# Mutations in a nanobody designed against NrdH

The target was the glutaredoxin-like protein NrdH from Microbacterium: MSLPSHLTAPPSGDITVWTKPSCVQCTAVKRRLTEAGVPFTERDLTAEEHESDLEYFRKLGYRSAPITAHGAVAVPGFVPAEIDRIIAAWRAEKDAEVGA

The starting nanobody was: QVQLQESGGGLVQAGGSLRLSCAASGNISGIEFMGWYRQAPGKEREFVAGIYSGEIDYADSVKGRFTISRDNAKNTVYLQMNSLKPEDTAVYYCAASDAFGLNNYWGQGTQVTVSS

All structures and binding outcomes were computed, not measured. Numbering runs sequentially along each chain rather than by an antibody scheme.

The site centred on the target's helical V24 and Q25. Binder F33, Y37, A95, N104 and W106 surrounded target V24, while binder S97 and D98 hydrogen-bonded to target Q25. On the flanks, binder D57 paired with target R31 and R32, and the CDR3 backbone met target K20 and S64. Each mutant was made from the best design so far, termed the template.

## A96F/S97D/F100L

A96F/S97D/F100L was predicted to bind far more loosely and was discarded. In the template's CDR3, A96 grazed target V24, S97 hydrogen-bonded to target Q25, and F100 lay against target P76. The mutant had no reliable pose, though added bulk and charge beside the central helix may have interfered.

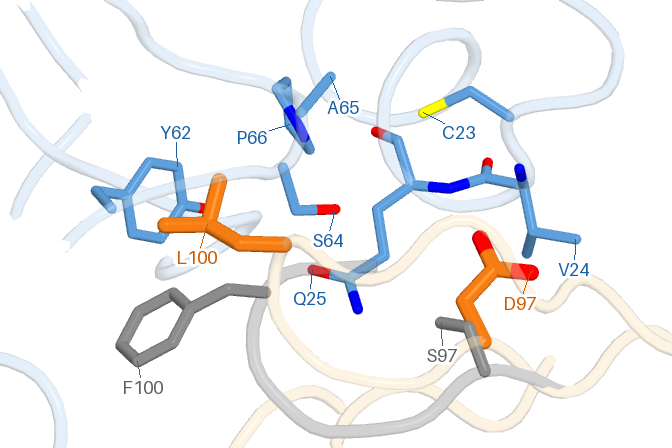
F100L and S97D overlaid on the template pose near target Q25 and S64, with old side chains gray, new ones orange and target residues blue. Only one of the repeated predictions is pictured each time, with dashes for its possible hydrogen bonds; the text follows the consensus of the predictions, so the two can differ.

## F33S/S97L/G101F

With F33S/S97L/G101F, the modelled binder appeared to bind much less tightly and could not be placed reliably. Serine removed the CDR1 ring that had covered target V24, Q25 and F78, and leucine lacked the S97 hydroxyl. Phenylalanine may also have crowded the stretch where the G101 backbone bonded to target K20 and S64.

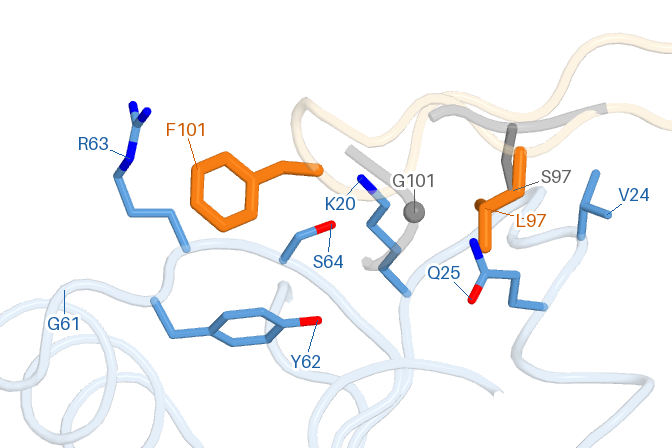
G101F and S97L overlaid on the template pose near target K20, Q25 and S64.

## D57N/Y58K/G101Y

The predicted grip of D57N/Y58K/G101Y was far looser, with no dependable pose. In CDR2, D57 had formed salt bridges with target R31 and R32, while Y58 was peripheral. Removing an acid and adding lysine near those arginines was plausibly unfavorable, as was replacing the small G101 with tyrosine.

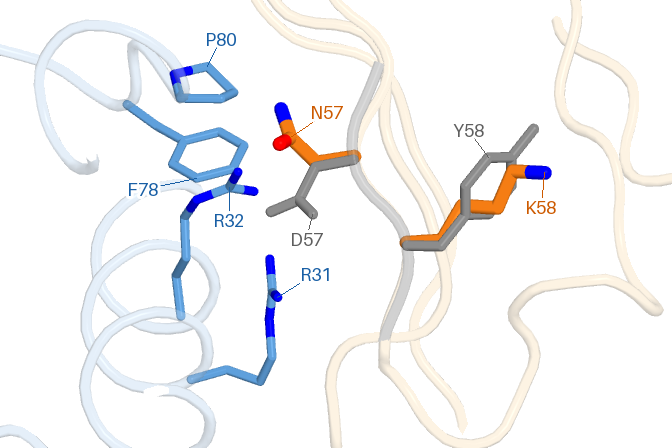
D57N and Y58K overlaid on the template pose near target R31 and R32.

## A59R/Y105F

A59R/Y105F looked neutral in the prediction, so the starting design remained the template. Before and after, binder position 59 only brushed target R31 and E35, and position 105 only brushed target V24. Such marginal contact probably explained the tolerance.

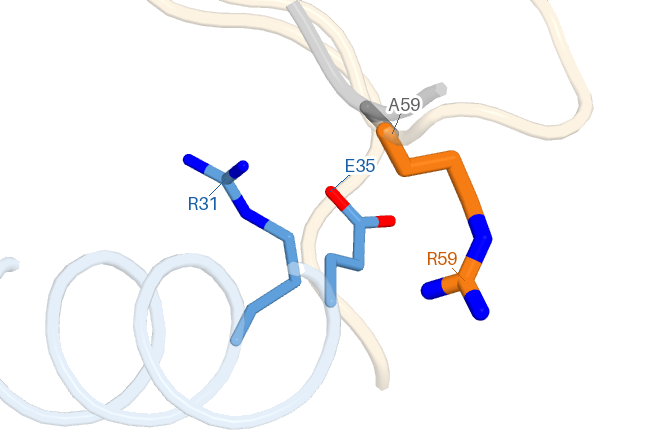
A59R beside target R31 and E35.

## Y52S/D57R

Y52S/D57R greatly underperformed the template in modelled binding and gave no credible pose. Serine removed the ring resting on target Q25, F78 and V79. Arginine reversed the charge facing target R31 and R32, probably turning attraction into repulsion.

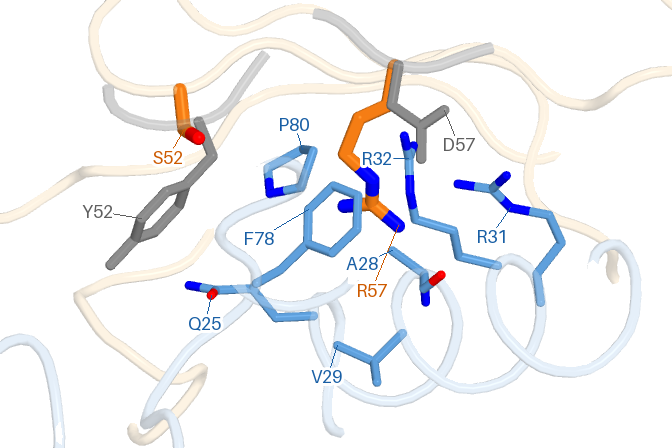
D57R and Y52S overlaid on the template pose near target R31, R32 and F78.

## D57W/S97W/F100R

D57W/S97W/F100R was a large predicted setback. Bulky tryptophans replaced the small polar partners of target R31, R32 and Q25, while arginine replaced the ring on target P76. Crowding and lost polar bonds were likely causes, but no trustworthy pose emerged to show this.

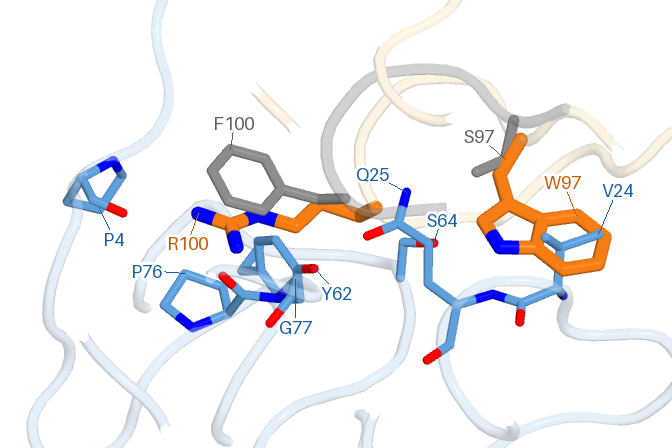
F100R and S97W overlaid on the template pose near target Q25 and P76.

## Y52V/A96V/N104D

Y52V/A96V/N104D was predicted to bind more tightly and became the template. D104 kept the asparagine's hydrogen bond to the target V24 backbone and added a salt bridge to target K20. V52 rested on target F78 and P80, giving up Q25 and V79, while V96 stayed marginal. Binder L102 lost its backbone bond to target K20 and settled against target R63. The new charge pair was a plausible contributor, although it was not tested alone.

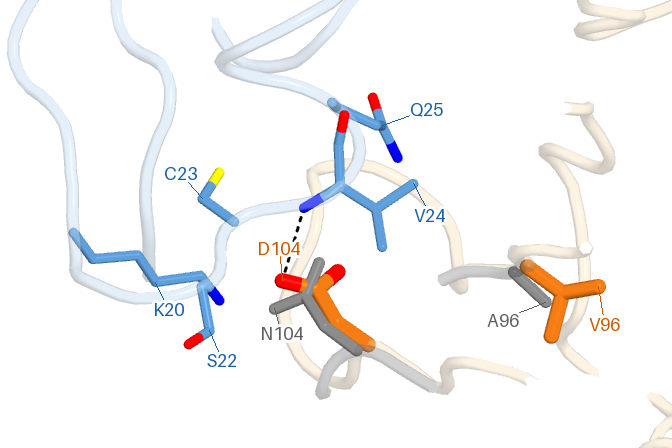
N104D and A96V beside target K20, C23 and V24.

## F33W/D104E

With F33W/D104E, computed binding appeared much weaker, and the pose was uncertain. Both mutations preserved chemical character but added size. Tryptophan may have overfilled the space against target V24, Q25 and F78, or glutamate may have been too long to engage both target K20 and the V24 backbone.

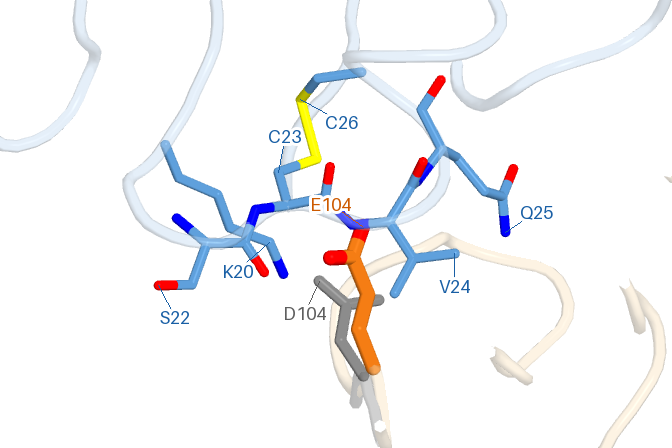
D104E overlaid on the template pose near target K20 and V24.

## F100Q/G101N/D104A

The modelled hold of F100Q/G101N/D104A was far looser, without a convincing pose. Alanine could not supply the D104 salt bridge to target K20. The other mutations altered the loop that had touched target P76, K20 and S64, where losing glycine may have restricted the backbone.

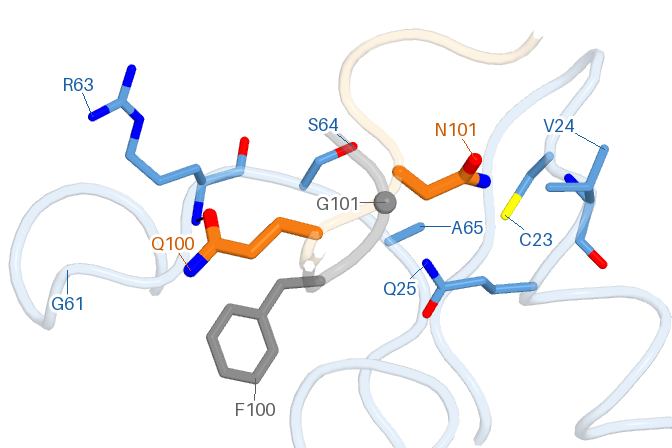
G101N and F100Q near target R63, S64 and A65.

## A59Q/S97L/D104F

A59Q/S97L/D104F looked like a large step backward in the prediction and could not be positioned reliably. A59 had been peripheral, but S97 and D104 had made polar bonds to target Q25 and K20, respectively. Their hydrophobic replacements probably left those partners unsatisfied.

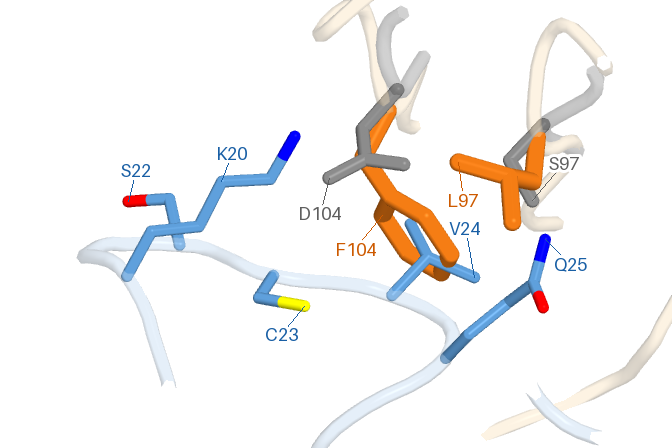
D104F and S97L overlaid on the template pose near target K20, V24 and Q25.

## F33L/S97F/Y105M

F33L/S97F/Y105M fell far below the template in computed binding, leaving its pose unresolved. Y105 had scarcely met the target, whereas F33 and S97 both contacted target Q25. Losing the flat ring at 33 or exchanging the hydroxyl at 97 for bulk could have spoiled that fit.

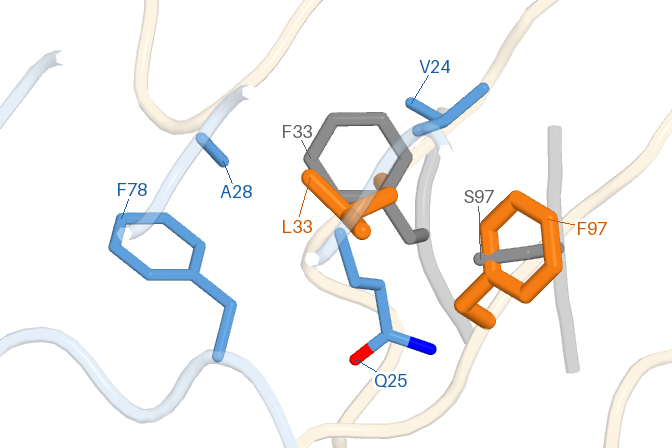
F33L and S97F near target V24, Q25 and F78.

## F33Y/D57V

F33Y/D57V amounted to a major predicted setback, with no dependable pose. Valine could not form the D57 salt bridges to target R31 and R32. Tyrosine added a hydroxyl to the ring lying against target V24 and F78, but its separate effect remained unknown.

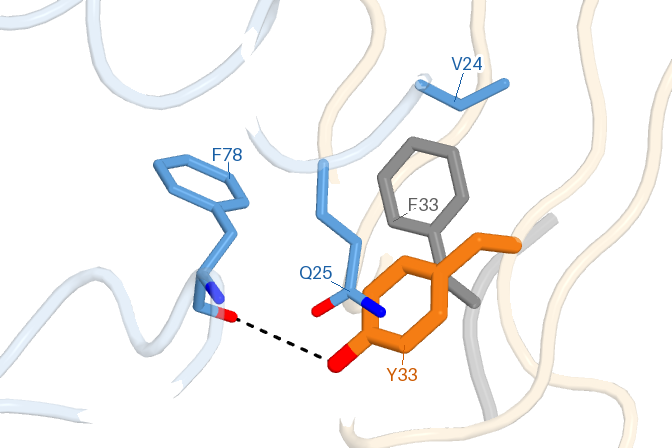
F33Y near target V24, Q25 and F78.

## Y58L/F100D

Y58L/F100D was predicted to bind more tightly and was carried forward. L58, like the tyrosine, only skimmed target R31 and E35. D100 gave up the ring's contact with target P76 and lay loosely beside target R63, S64 and A65. Attraction to that arginine was conceivable, but no salt bridge appeared, and the contacts did not explain the gain.

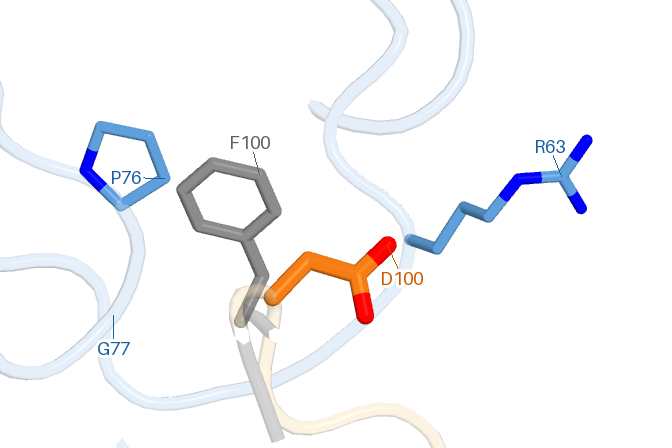
F100D near target R63, P76 and G77.

## E55A/D57H/D104N

With E55A/D57H/D104N, the modelled binder appeared to bind far less tightly and lacked a reliable pose. E55 had only grazed target P80 and A81, but D57 had paired with target R31 and R32, and D104 with target K20. Since the starting design accommodated N104, the change at 57 or the combined loss of negative charge seemed the likelier cause.

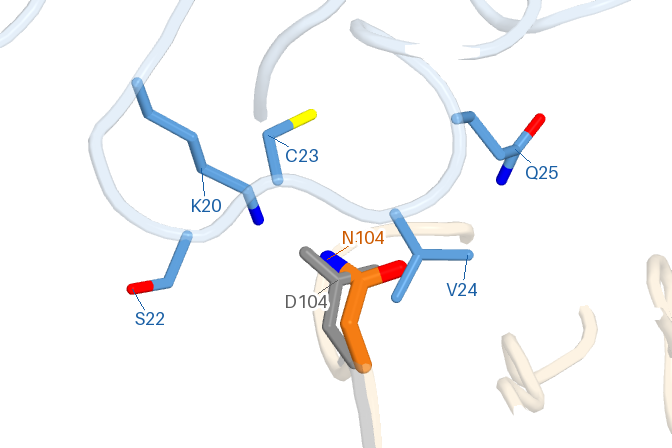
D104N overlaid on the template pose near target K20 and V24.

## E32N/M34V/S53G

The predicted grip of E32N/M34V/S53G was tighter, and it became the template. None of these binder positions contacted the target consistently, before or after. Neighboring F33, however, gained contact with target A28, suggesting an indirect adjustment of the CDR1 and CDR2 loops.

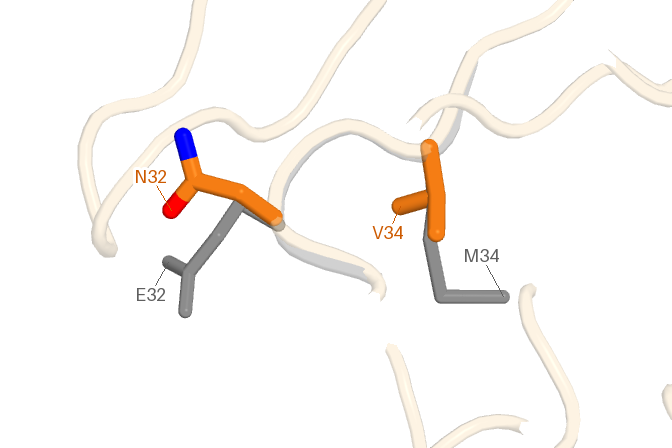
E32N and M34V, with no target residue close enough to be drawn.

## L58I/D98L/G101A

L58I/D98L/G101A looked like a step backward in the prediction and was not kept. I58 remained marginal, and A101 preserved the backbone bonds to target K20 and S64. L98 lost the aspartate's backbone bond to target Q25, and binder S97 no longer leaned on target V24. A local shift of CDR3 may therefore have been responsible.

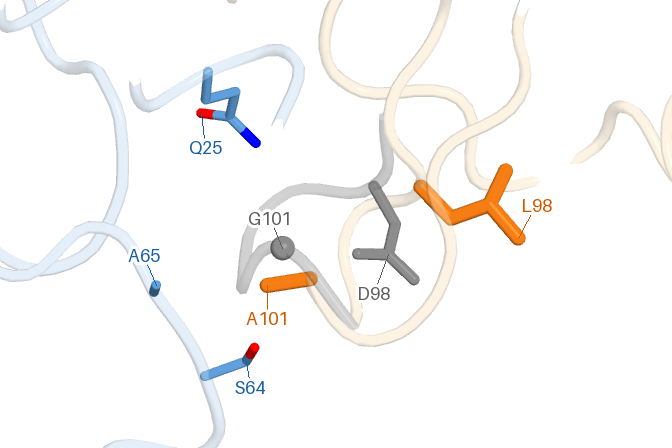
G101A and D98L near target Q25, S64 and A65.

## E32N/M34V/Y52V/S53G/Y58L/A96V/F100D/N104D

The best design combined Y52V/A96V/N104D, Y58L/F100D and E32N/M34V/S53G. Its interface was confidently modelled, and its predicted binding was far better than that of the starting nanobody.

Its sequence was: QVQLQESGGGLVQAGGSLRLSCAASGNISGINFVGWYRQAPGKEREFVAGIVGGEIDLADSVKGRFTISRDNAKNTVYLQMNSLKPEDTAVYYCAVSDADGLNDYWGQGTQVTVSS

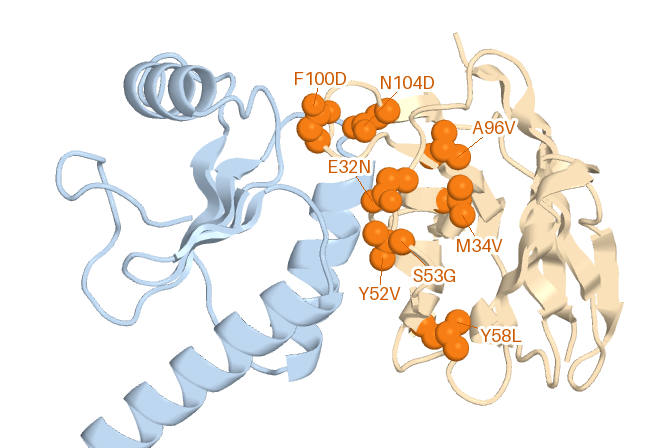
The final complex, with the target pale blue, the binder pale orange and side chains differing from the start as orange spheres.

## What the predictions favored

The predictions favored a largely aromatic enclosure for target V24, built from binder F33, Y37, A95 and W106. Binder F47 extended the packing to target A28 and R31, and V52 to target F78 and P80. Short acids suited the basic flanks, with D57 facing target R31 and R32, and D104 facing target K20. In CDR3, the preferred arrangement placed the small, polar S97 and the D98 backbone against target Q25, and the G101 backbone against target K20 and S64.

Every mutant that replaced binder F33, D57, S97, G101 or D104 fared worse, although none of these positions was changed alone. The predictions thus argued against removing the paired acids, altering the ring at 33, or adding bulk at 97 and 101. They left more freedom at peripheral binder positions such as 58, 59, 100 and 105, and in the residues flanking F33.